Substitutions in a minibinder against Plasmodium chabaudi DHFR

The target is the DHFR domain of bifunctional dihydrofolate reductase-thymidylate synthase from Plasmodium chabaudi.

Target sequence: DIYAICACCKVLNSNEKAGCFSNKTFKGLGNEGGLPWKCNSVDMKHFSSVTSYVNETNYMRLKWKRDRYMEKNNVKLNTDGIPSVDKLQNIVVMGKASWESIPSKFKPLQNRINIILSRTLKKEDLAKEYNNVIIINSVDDLFPILKCIKYYKCFIIGGASVYKEFLDRNLIKKIYFTRINNAYTCDVLFPDINEDLFKITSISDVYSSNNTTLDFVIYSK

Starting binder sequence: GFLTSLSLKELYELYTVMEERSKTKEQRETFQRIINSEDNDEAERIFQEYVDRFNDPELKKFIERLR

All structures and binding effects here are computational predictions, with no experimental measurement behind them.

The first design combines p.Glu19Tyr and p.Ala43Gln. In the starting binder, our initial reference, Glu19 on helix 1 rests against target Trp64 and forms salt bridges with target Arg68 and Lys72, while Ala43 on helix 3 touches target Arg61. Predicted affinity is about the same, so neither substitution is kept. Tyr19 lies against target Trp64 and Arg68, hydrogen bonding to the latter, and Gln43 hydrogen bonds to target Asn58. These contacts may offset the lost salt bridges.

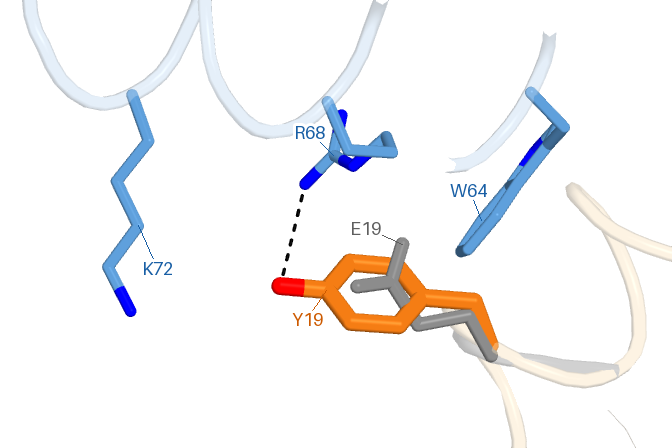
Binder p.Glu19Tyr, with the old side chain in gray, the new one in orange, and target Trp64, Arg68 and Lys72 in blue. In every panel, a dashed line is a polar contact in that particular model; only those that persist from model to model count as bonds in the text.

Next, p.Ser37Gln changes a binder loop residue that has a backbone hydrogen bond with target Arg61. Computed binding probably goes down, and serine stays. Gln37 keeps that bond, but its longer side chain adds no contact. Binder Ala43 parts from target Arg61, though the contacts offer no clear explanation.

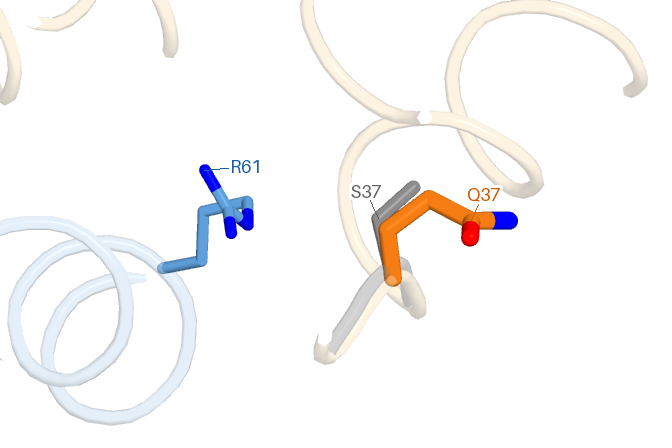
Binder p.Ser37Gln beside target Arg61.

The pair p.Glu19Gln and p.Ile34Trp alters the binder glutamate that meets target Trp64, Arg68 and Lys72, along with a helix 2 isoleucine that only grazes target Arg61. The modelled interface deteriorates, and both are dropped. Gln19 still touches Trp64 but loses the salt bridges, while Trp34 gains nothing. Unlike tyrosine, glutamine offers Arg68 no replacement contact, which may matter, although the bulky tryptophan could also be responsible.

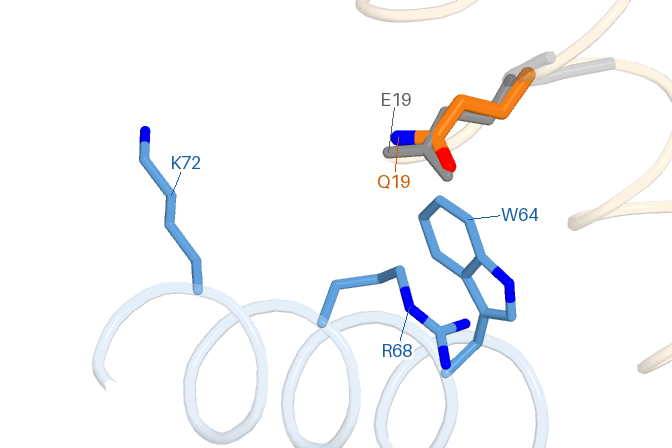
Binder p.Glu19Gln with target Trp64, Arg68 and Lys72.

On binder helix 1, p.Thr16Asn comes with p.Glu20Asp. Thr16 hydrogen bonds to target Trp64, and Glu20 has no lasting target contact. Computed binding is essentially unchanged, so the reference stands. Asn16 hydrogen bonds to both target Trp64 and Arg68, while Asp20 remains uninvolved. The binder loop loses backbone bonds with target Asn58 and Arg61, perhaps cancelling the gain.

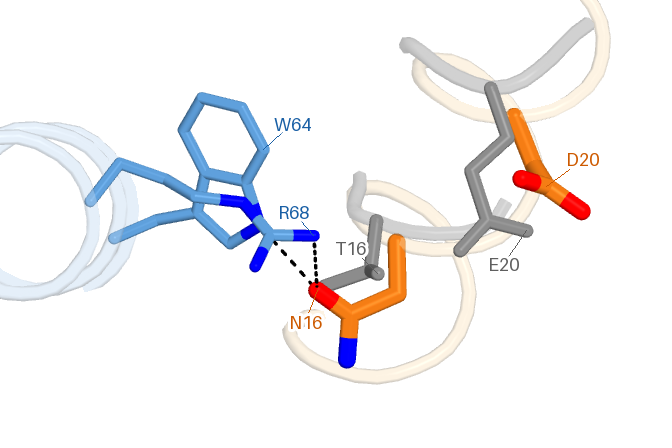
Binder p.Thr16Asn and p.Glu20Asp with target Trp64 and Arg68.

The substitution p.Asn40Leu replaces a binder helix 3 residue that hydrogen bonds to target Asn55 and Arg61 and leans on target Thr57. Predicted affinity hardly moves, and asparagine is retained. Leu40 gives up those bonds and sits against target Thr57 and Asn58, suggesting that nonpolar packing can stand in for polar contacts here.

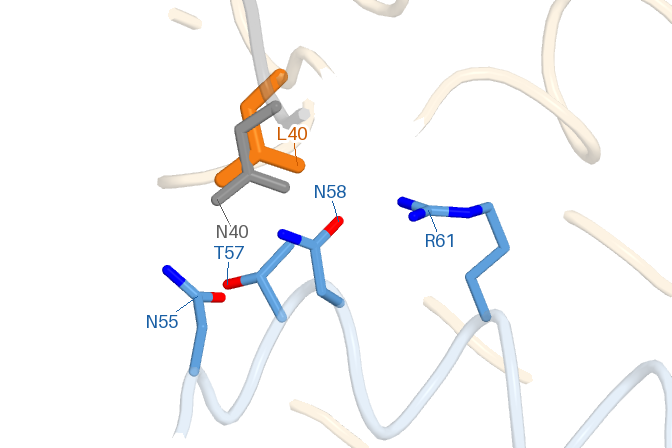
Binder p.Asn40Leu among target Asn55, Thr57, Asn58 and Arg61.

In the binder loop, p.Glu38Val is paired with p.Asp39Gln. Glu38 forms salt bridges with target Lys173 and Lys174, a hydrogen bond with target Tyr3 and a backbone bond with target Asn58. Asp39 only brushes target Asn58 and Arg61. Predicted affinity is far lower, and the pair is discarded. Val38 keeps just the backbone bond, and Gln39 stays peripheral. Losing the carboxylate beside the lysines is the likeliest cause, though both substitutions remove a negative charge and neither is tested alone.

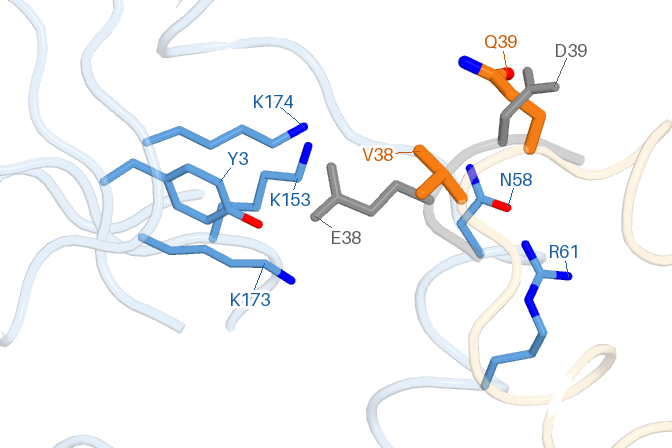
Binder p.Glu38Val and p.Asp39Gln with target Tyr3, Asn58, Arg61, Lys153, Lys173 and Lys174.

With p.Asn40Glu, an acid replaces the binder asparagine that contacts target Asn55, Thr57 and Arg61. Computed binding goes down, leaving the reference in place. Glu40 holds on to Asn55 and Thr57 but not Arg61, and binder Glu19 loses its salt bridge with target Arg68. Since leucine also lost the Arg61 bond and was tolerated, the added charge may be the problem.

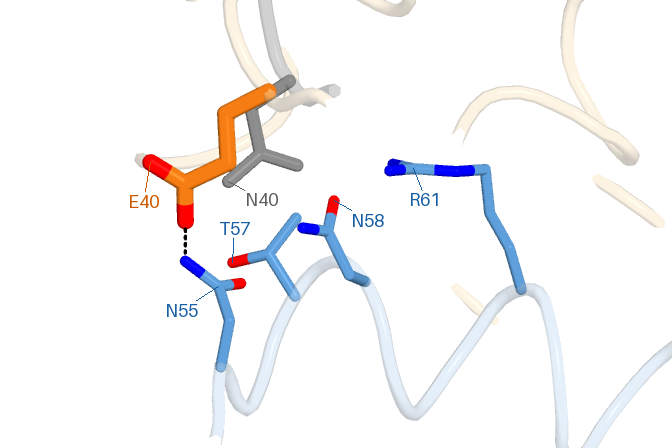
Binder p.Asn40Glu among target Asn55, Thr57, Asn58 and Arg61.

The design p.Tyr15Leu removes a ring on binder helix 1 that lies against target Arg61 and Trp64. The modelled interface deteriorates slightly, so tyrosine stays. Leu15 reaches both partners, but its helix neighbours lose contacts with target Glu56, Thr57 and Met60. The broad ring may seat the helix better.

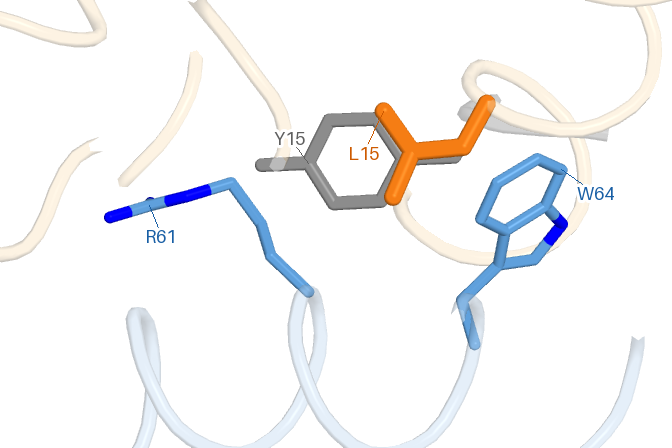
Binder p.Tyr15Leu beside target Arg61 and Trp64.

Back in the binder loop, p.Ser37Asp replaces the serine that has a backbone bond with target Arg61. Predicted affinity is lower, and the substitution is set aside. Yet Asp37 forms salt bridges with target Lys153 and Lys173, hydrogen bonds to target Tyr3 and touches target Leu62. It also approaches the negative target Asp1, and binder Asn36 loses its bond to target Lys65. Repulsion and loop rearrangement may outweigh the new attractions.

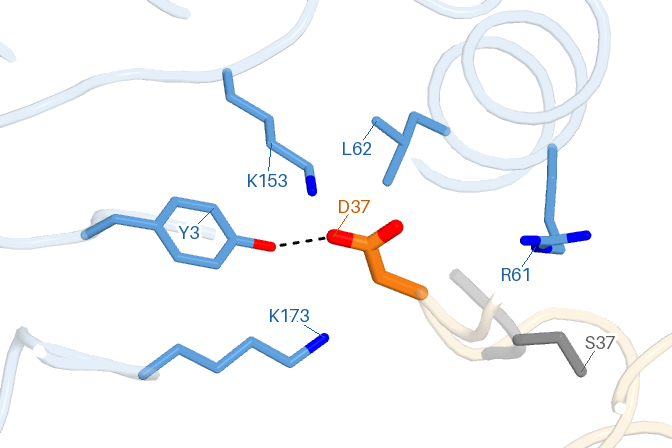
Binder p.Ser37Asp with target Tyr3, Arg61, Leu62, Lys153 and Lys173.

Next is p.Tyr12Glu. Binder Tyr12, on helix 1, spreads across target Met60, Lys63, Trp64 and Asp67 and hydrogen bonds to that aspartate. Computed binding goes down, and the reference holds. Glu12 touches only Met60. It presumably lacks the surface to cover this patch, and its charge is a poor match for Asp67.

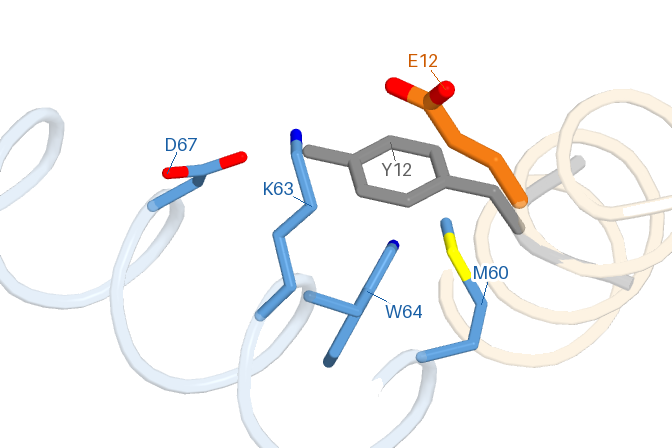
Binder p.Tyr12Glu with target Met60, Lys63, Trp64 and Asp67.

On binder helix 2, p.Ile35Met changes a residue that rests on target Trp64 and Lys65. The modelled interface improves, and this design becomes the reference. Met35 keeps both contacts, reaches target Arg61 and adds a backbone hydrogen bond with Lys65. Its longer, unbranched side chain probably fits better along the tryptophan and the nonpolar stems of the basic residues.

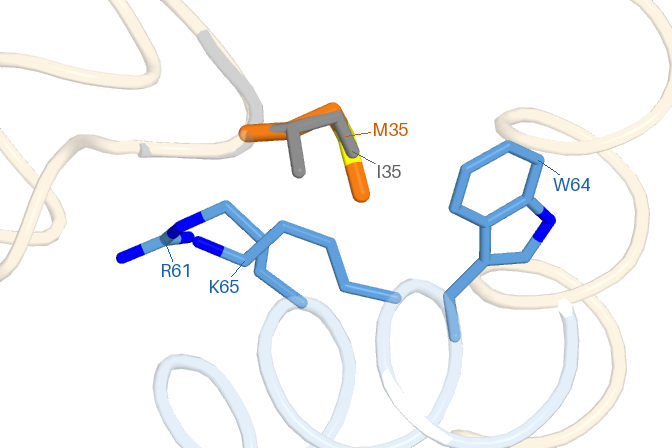
Binder p.Ile35Met beside target Arg61, Trp64 and Lys65.

The following design joins p.Leu8Asp with p.Met35Ile. Binder Leu8, on helix 1, touches target Glu56 and Met60, while Met35 spans target Arg61, Trp64 and Lys65. Predicted affinity is lower, so neither is adopted. Asp8 still meets Met60 but puts a negative charge near Glu56, and Ile35 gives up methionine's extra contacts. Both could contribute.

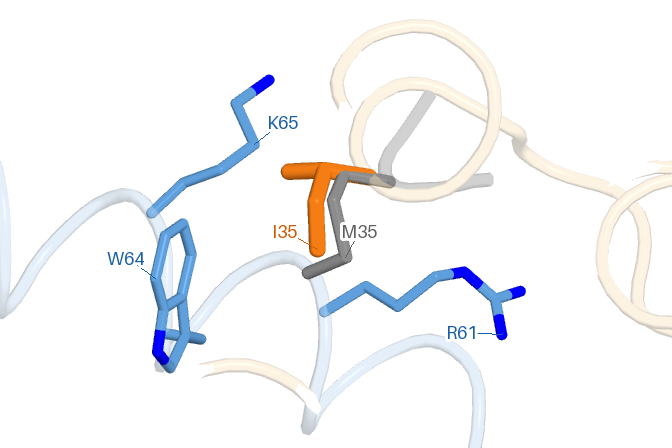
Binder p.Met35Ile beside target Arg61, Trp64 and Lys65.

In p.Thr16Val, the binder threonine that hydrogen bonds to target Trp64 becomes a nonpolar residue of similar shape. Computed binding stays about level, and threonine remains. Val16 makes only glancing contact with Trp64, suggesting that the bond is worth little or that shifts elsewhere compensate.

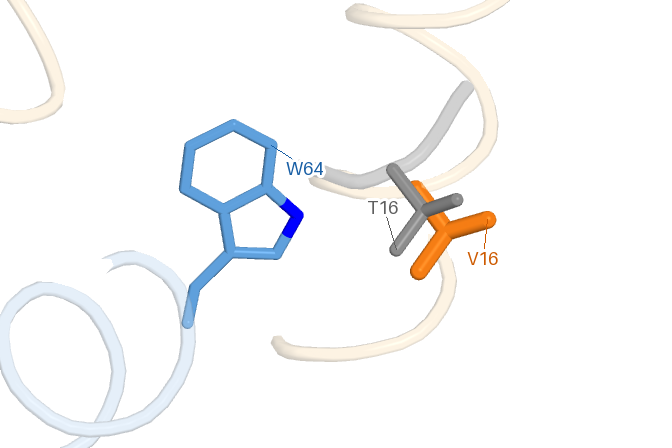
Binder p.Thr16Val next to target Trp64.

Together, p.Leu8Lys and p.Leu11Gln make binder helix 1 more polar. Both leucines touch target Met60, with Leu8 also meeting target Glu56 and Leu11 target Thr57. Computed binding goes up, and both join Met35 in the reference. Lys8 and Gln11 each retain contact with Met60. Lysine may complement the acidic Glu56 despite lying near target Lys150, but the gain cannot be assigned to either substitution alone.

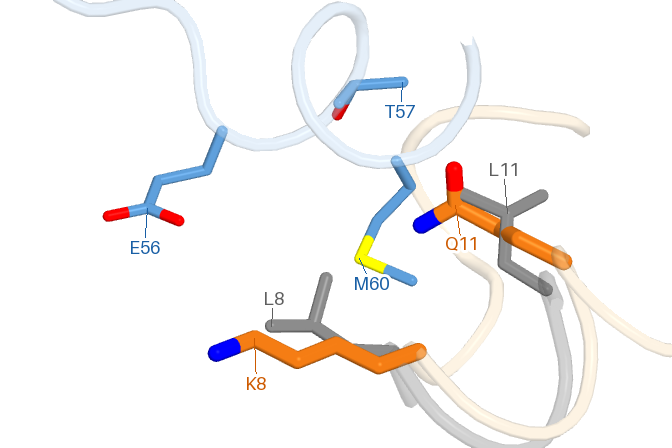
Binder p.Leu8Lys and p.Leu11Gln with target Glu56, Thr57 and Met60.

Now p.Met35Ile is made alone, at the binder methionine lying across target Arg61, Trp64 and Lys65. The modelled interface deteriorates, so methionine is kept. Ile35 again lacks the Arg61 contact and the backbone bond with Lys65, supporting the idea that reach and flexibility matter here.

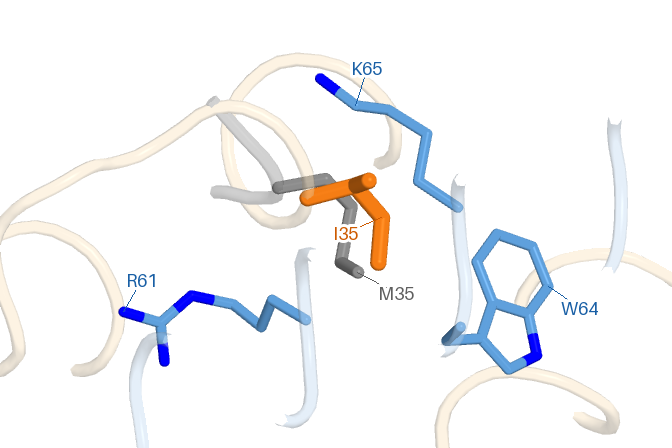
Binder p.Met35Ile with target Arg61, Trp64 and Lys65.

The substitution p.Gln11Asn shortens the binder side chain resting on target Met60. Predicted affinity is lower, and glutamine stays. Asn11 still touches Met60, while binder Glu38 and Asn40 lose packing against target Tyr3 and Thr57, respectively. A shorter chain might shift how the binder sits, but the local contacts do not explain the result.

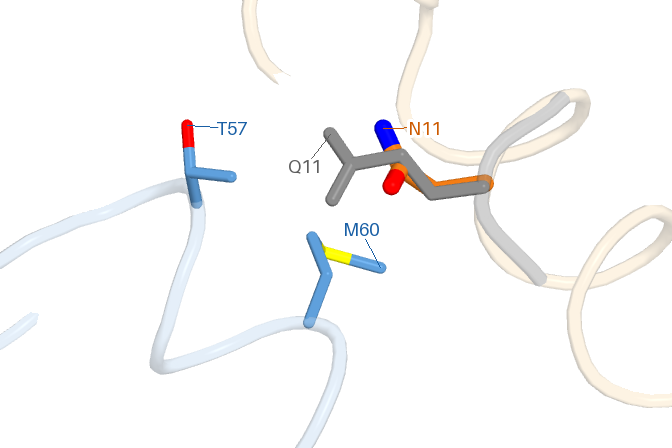
Binder p.Gln11Asn near target Thr57 and Met60.

Next, p.Thr16Asn appears by itself, replacing the binder threonine bonded to target Trp64. Computed binding goes up slightly, making this the reference. Asn16 hydrogen bonds to both target Trp64 and Arg68, probably because an amide can bridge the two. The earlier design with this substitution also carried Asp20, had a different background and lost loop contacts, any of which could have masked a small gain.

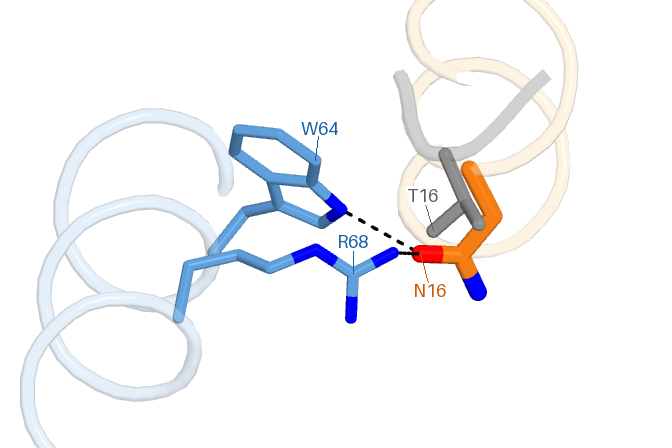
Binder p.Thr16Asn with target Trp64 and Arg68.

With p.Gln11Thr, a short, branched residue replaces the binder glutamine that touches target Met60. The modelled interface deteriorates, and the reference is unchanged. Thr11 keeps the Met60 contact, but binder Asn16 loses its bond to target Arg68 and binder Glu38 its packing against target Tyr3. As with asparagine, reduced reach may disturb the wider fit.

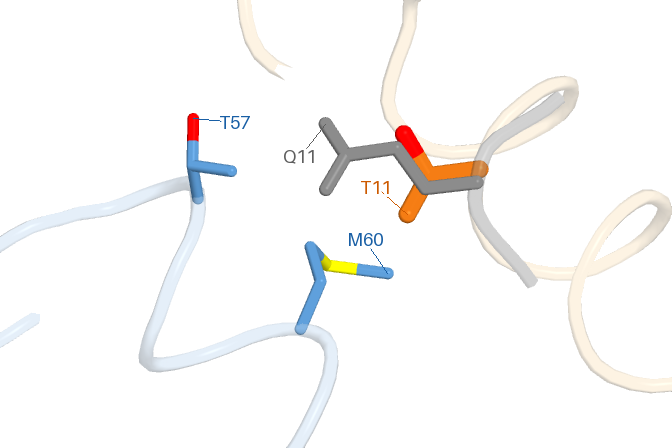
Binder p.Gln11Thr near target Thr57 and Met60.

The best design overall carries p.Leu8Lys, p.Leu11Gln, p.Thr16Asn and p.Ile35Met. Its predicted affinity is far higher than that of the starting binder, and its interface is modelled with confidence. In this model, binder Lys8 forms a salt bridge with target Glu56.

Final binder sequence: GFLTSLSKKEQYELYNVMEERSKTKEQRETFQRIMNSEDNDEAERIFQEYVDRFNDPELKKFIERLR

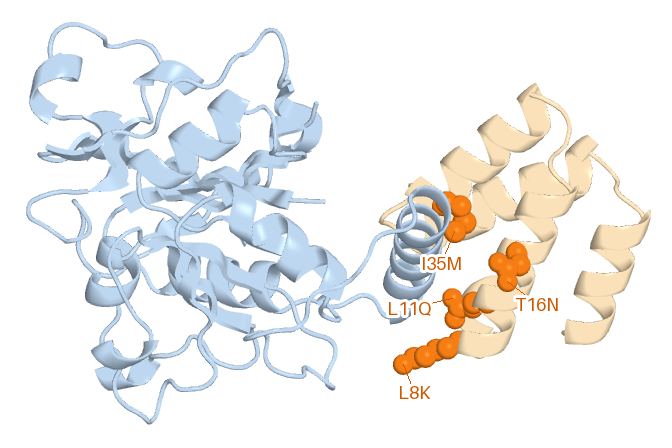
The final complex, with the target in pale blue, the binder in pale orange and the side chains that differ from the start as orange spheres.

The predictions favor a binder that covers the target helix around Met60, Arg61, Trp64 and Lys65 with large side chains: aromatic binder Tyr12, Tyr15 and Phe31 (the last never varied), and a flexible Met35. They also favor an acidic binder loop, with Glu38 facing target Tyr3, Lys153, Lys173 and Lys174. Binder Lys8 and Gln11 do well together as long polar residues over target Met60, while binder Asn16, a small gain, joins Glu19 in engaging target Arg68.

In the binder, the predictions disfavor asparagine or threonine at position 11, isoleucine at 35, replacing the rings at 12 and, less strongly, 15, and above all removing the acids at 38 and 39 together. Extra negative charge is no general remedy, since computed binding goes down with an acid at 37 or 40. Those sites fare better with a small serine at 37 and a neutral residue at 40.